# Designing a minibinder for a DUF2591 domain-containing protein

A tryptophan in a loop is the most distinctive residue of this site, which also offers charged and nonpolar side chains. The target is a DUF2591 domain-containing protein from Pseudomonadaceae, or possibly one domain of it. All structures and outcomes here are computed predictions, not laboratory measurements.

Target sequence: MNTLELRGDLLNLFVALALGGVEGQDLRVPFDEWGCGIVYKGSIFSPEKDVALVWPTVMGLRISTTDVGDGRWMVTLPAPSDRHSTPLPPIYCTNPLAAYRHAIVWSVFGPTVPDTLETRLFGVVNLEGYNLDFA

Starting binder: NKEEDRRDREEFIEILEYFMKKIIEYFEKHGLDISAAAPILKAARELIEEVENQGDNYNEETMKKYMEKFKEIKKEVKEIIKEELEKNQ

Each round makes substitutions in the running best, initially this helical binder, which the model cannot place on the target with confidence.

Problem 1. What happens when binder Glu11 goes to Tyr and Tyr26 to Asn, both in helix 1?

Solution. The variant scores below the start and is dropped. Neither design docks reliably, so contacts cannot explain the difference.

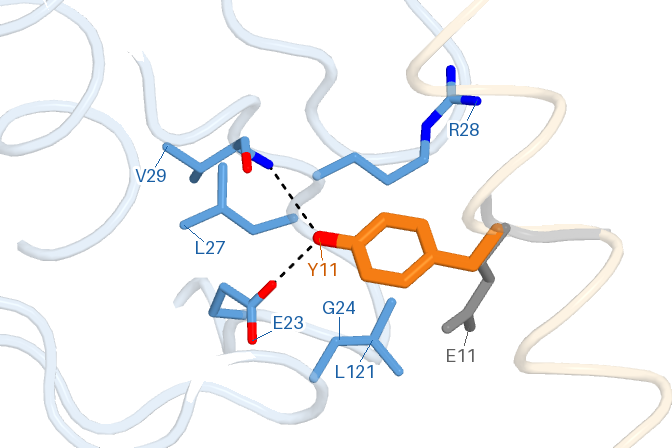
Glu11 to Tyr near target Arg28 and Leu121, with the old binder laid onto the new pose (old side chain gray, new one orange, target residues blue). Throughout, dashed lines are the polar contacts of just the one model drawn; the text follows the consensus of the predictions, so the two can differ.

Problem 2. What about Glu4 to Asp with Asp8 to Ile, early in helix 1?

Solution. The calculation disfavors the pair, so the start stays. One acid is shortened and another removed, but there is no trustworthy interface to interpret.

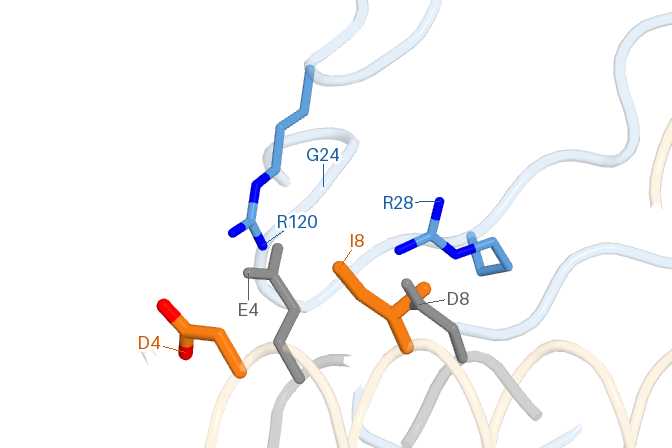
Glu4 to Asp and Asp8 to Ile near target Gly24, Arg28 and Arg120.

Problem 3. How does Glu11 to Tyr fare alongside Lys74 to Leu in helix 3?

Solution. This design is less likely to bind, by the model, and is discarded. Its placement remains uncertain, as does the cause.

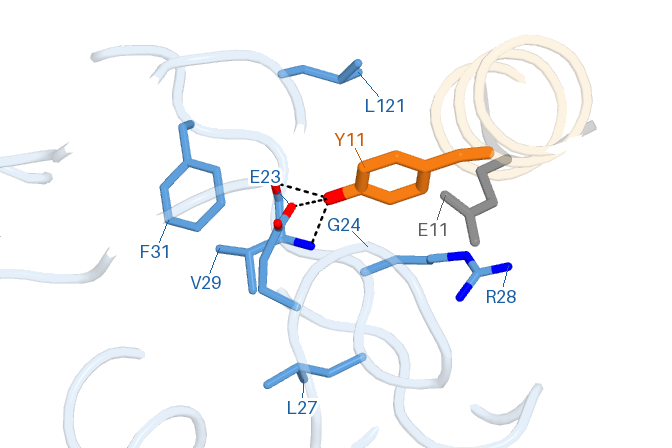
Glu11 to Tyr near target Arg28 and Phe31, with the old binder laid onto the new pose.

Problem 4. What follows from Glu14 to Leu in helix 1 and Met63 to Leu in helix 3?

Solution. Predicted affinity increases greatly, and both substitutions enter the running best. The binder now has a defined position, with Leu14 against target Val39 and Leu63 against target Leu121. Nonpolar contacts from both helices plausibly anchor it, and leucine should suit a valine neighbor better than charged glutamate does. Neither substitution is tested alone, however.

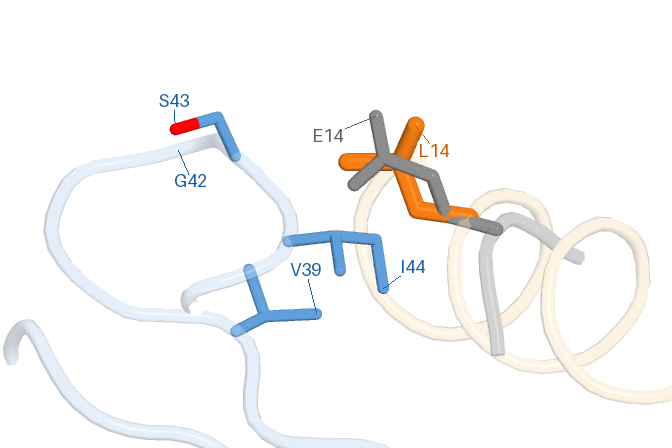
Glu14 to Leu near target Val39 and Ile44.

Problem 5. What does Glu11 to Trp do on its own?

Solution. It is predicted to be neutral and is not kept. Glu11 lies against target Arg28 and Val39, forming a salt bridge with the arginine. Tryptophan gives up the bridge but keeps both neighbors and reaches target Val29 and Pro30. The broader packing may offset the lost charge pair.

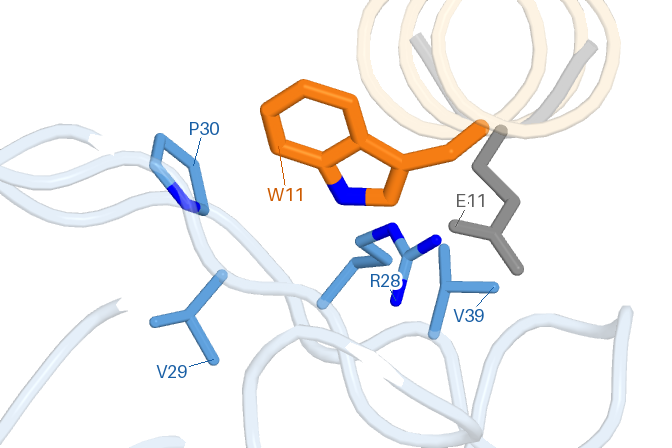
Glu11 to Trp among target Arg28, Val29, Pro30 and Val39.

Problem 6. And Lys74 to Leu on its own?

Solution. Predicted affinity is about unchanged, and lysine stays. Lys74 forms a salt bridge with target Asp32, rests on target Trp34 and hydrogen-bonds to that tryptophan's backbone. Leucine retains only the packing, which suggests that the polar contacts are dispensable in this design.

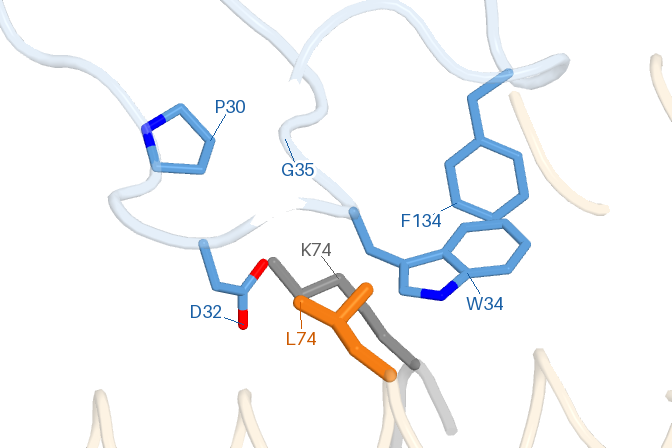
Lys74 to Leu beside target Asp32 and Trp34.

Problem 7. How does the model respond to Phe19 to Leu in helix 1?

Solution. The variant scores about level with the running best and is set aside. Either side chain touches target Cys36 and Phe134, so an aromatic ring appears unnecessary here.

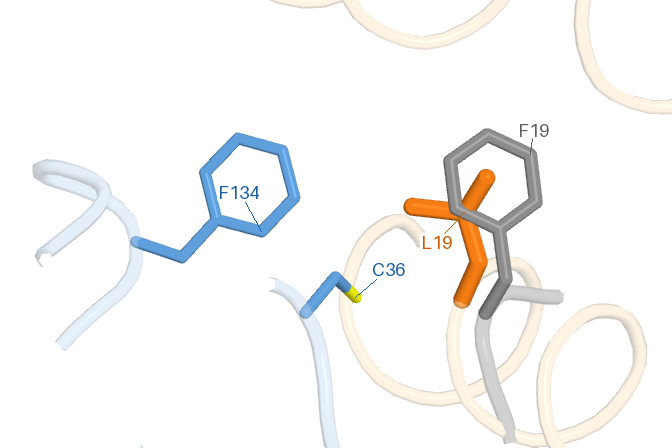
Phe19 to Leu beside target Cys36 and Phe134.

Problem 8. What comes of Ile23 to Tyr in helix 1 with Lys64 to Trp in helix 3?

Solution. The calculation has no clear preference, and the running best stands. Tyr23 meets target Phe134, as isoleucine does. Lys64 lies along target Leu121 and Phe122, whereas tryptophan touches only the latter. The larger rings find no new partners.

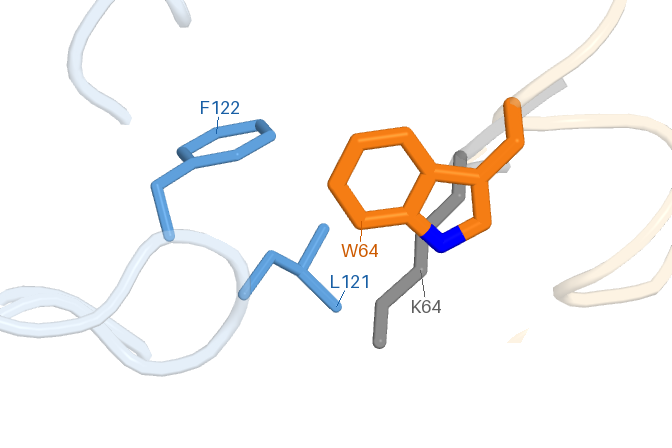
Lys64 to Trp near target Leu121 and Phe122.

Problem 9. What if Arg7 goes to Thr and Tyr18 to Met, both in helix 1?

Solution. The pair is predicted to be strongly deleterious and is rejected. In the running best, Arg7 hydrogen-bonds to the backbone of target Gln25, while Tyr18 hydrogen-bonds to target Asp9 and covers Cys36, Gly37 and Ile44. The variant can no longer be placed reliably. Either original residue, or both, may help fix the binder's orientation.

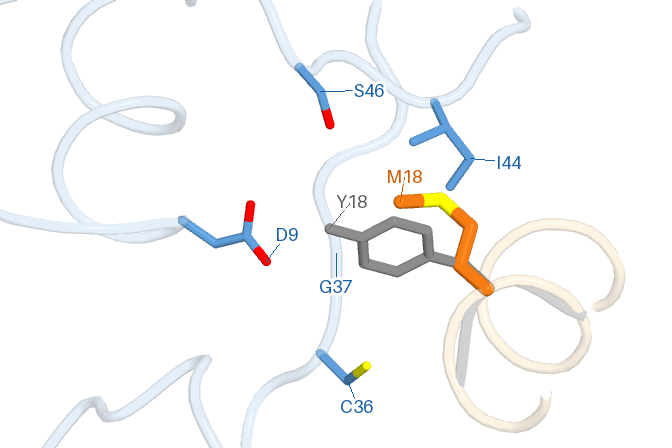
Tyr18 to Met near target Asp9, Cys36 and Ile44, with the variant laid onto the earlier design's pose.

Problem 10. What is the effect of Lys78 to Trp in helix 3?

Solution. The design is more likely to bind, by the model, and becomes the running best. Lysine already touches target Trp34; tryptophan keeps that contact and adds target Phe134. Binder Lys71 and Lys75 also settle against Trp34. The broad ring probably helps helix 3 fit around the target's tryptophan.

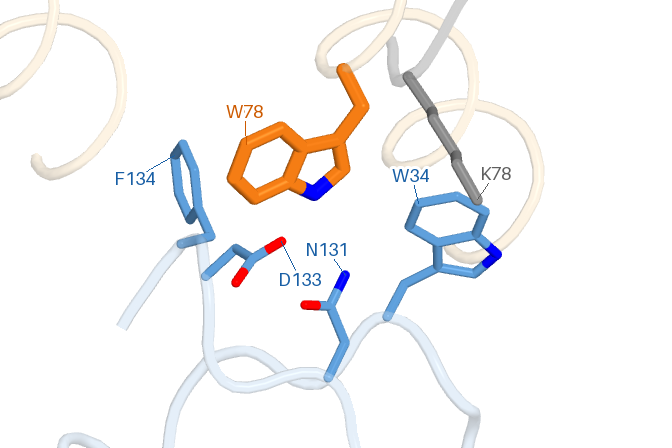
Lys78 to Trp near target Trp34 and Phe134.

Problem 11. Where do Asp8 to Phe and Trp78 to Arg lead?

Solution. Predicted affinity decreases, so neither is adopted. Phe8 touches target Arg28 but forfeits the aspartate's salt bridges to Arg28 and Arg120. Arg78 still meets target Trp34 and pairs with Glu33, yet binder Lys71 and Lys75 lose contact with Trp34. The new bridge apparently cannot repay these losses.

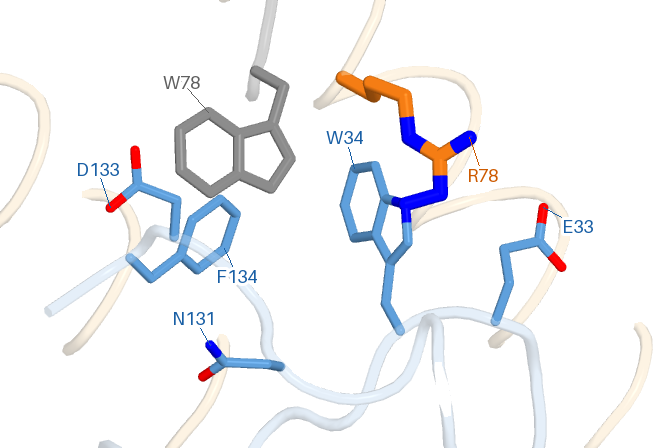
Trp78 to Arg near target Glu33, Trp34 and Phe134.

Problem 12. How do Glu11 to Leu and Lys74 to Asn fare together?

Solution. They score far below the running best and are dropped. The docking becomes uncertain, whereas beforehand Glu11 meets target Arg28 and Val39, and Lys74 meets target Asp32 and Trp34. Both positions tolerate losing their charge in rounds 5 and 6, so these particular side chains, or their combination, may be responsible.

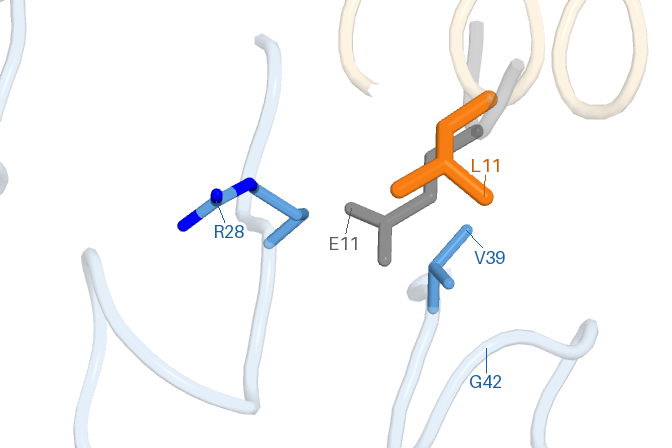
Glu11 to Leu near target Arg28 and Val39.

Problem 13. What about Phe12 to Asp in helix 1 with Lys65 to Glu in helix 3?

Solution. The pair is strongly favored by the calculation and is carried forward. Phe12 has no lasting contact with the target, but Asp12 forms a salt bridge with target Arg28, while binder Glu11 gives up its own. Position 65 makes no consistent contact with either side chain. The new bridge is the likelier explanation, although the substitutions are not separated.

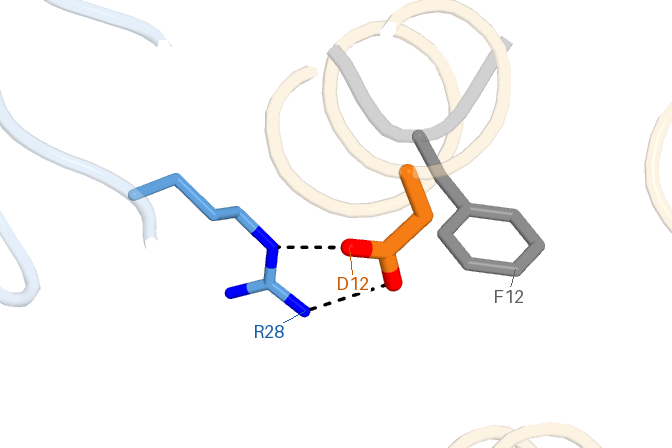
Phe12 to Asp beside target Arg28.

Problem 14. What results from Ile15 to Glu in helix 1 with Lys74 to Leu?

Solution. Predicted affinity decreases sharply, and the running best is retained. Ile15 nestles against target Arg28, Val29 and Val39. Glutamate only bridges to Arg28, and binder Asp8 loses its bridge there. Leu74 keeps target Trp34 but loses Asp32 and Gly35. Since Lys74 to Leu is neutral in an earlier design, suspicion falls on placing a charge beside the valines.

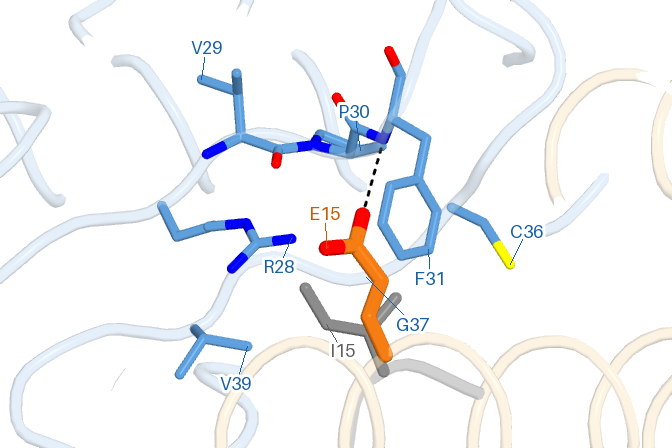
Ile15 to Glu among target Arg28, Val29 and Val39.

Problem 15. What happens with Glu11 to Lys and Tyr18 to His?

Solution. By the model, this variant is far less likely to bind, and it is discarded. Lys11 preserves contact with target Arg28 and Val39 and hydrogen-bonds to the Gln25 backbone, while binder Arg7 loses its backbone bonds to target Gly24 and Gln25. His18 keeps target Ile44 but no longer reaches Cys36 or Gly37. Either disruption could account for the drop.

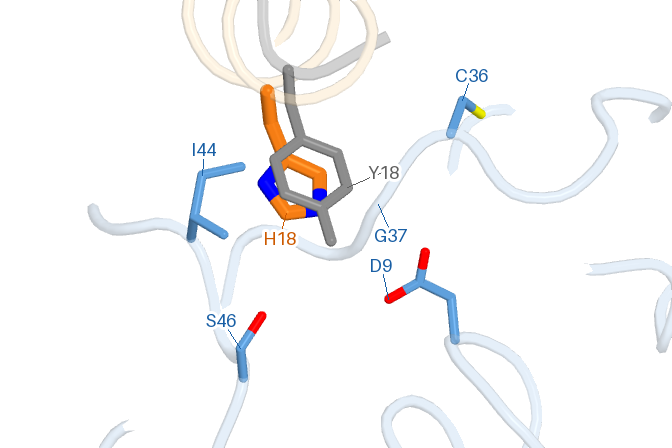
Tyr18 to His near target Cys36, Gly37 and Ile44.

Problem 16. How does the model judge Glu4 to Lys with Asp12 to Phe?

Solution. The pair is strongly disfavored and is not kept. Glu4's salt bridge with target Arg120 gives way to neighboring positive charges, and Phe12 abandons the bridge to target Arg28. Poorer charge matching is the probable cause, though each substitution's share is unknown.

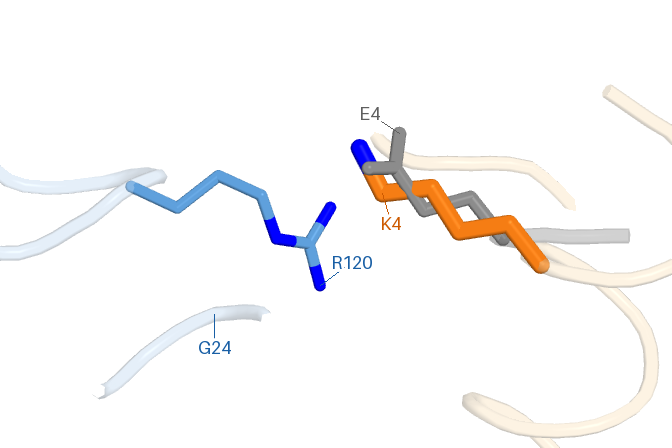
Glu4 to Lys near target Gly24 and Arg120.

The overall best is the design from round 13, which scores far above the start. It carries Phe12 to Asp, Glu14 to Leu, Met63 to Leu, Lys65 to Glu and Lys78 to Trp.

Final binder: NKEEDRRDREEDILILEYFMKKIIEYFEKHGLDISAAAPILKAARELIEEVENQGDNYNEETLKEYMEKFKEIKKEVWEIIKEELEKNQ

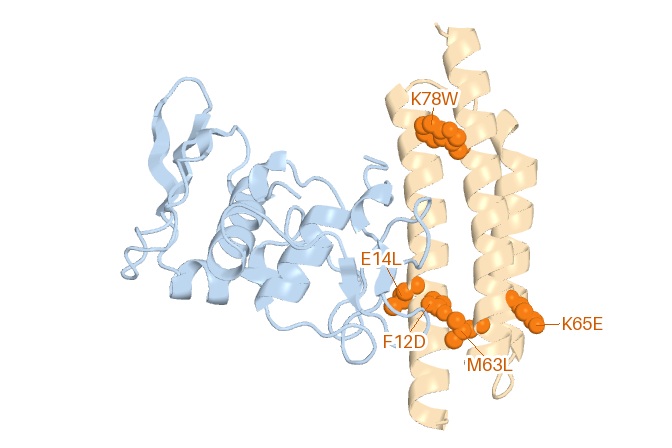
The final complex, with the target pale blue, the binder pale orange and side chains that differ from the start as orange spheres.

The predictions favor a binder with acids early in helix 1, where Glu4, Asp8 and Asp12 face the target's Arg28 and Arg120. Further along, they favor nonpolar side chains at positions 14 and 15, against target Val39. They also favor keeping Arg7, which bonds to the target backbone, and Tyr18, which covers target Cys36, Gly37 and Ile44. On helix 3, the preferred design sets Leu63 against target Leu121 and Phe122, and gathers Trp78 and nearby lysines around target Trp34. Only the benefit of Trp78 is isolated; the other preferences are inferred from paired substitutions.

Extra bulk at binder positions 11, 23 and 64 brings no predicted gain, and leucine serves about as well as the original residue at 19 or 74. The calculations argue against removing the acids at 4, 8 and 12, putting a charge at 15, shrinking Tyr18, or combining Leu11 with Asn74. A new salt bridge does not ensure a better prediction when existing packing is lost along with it.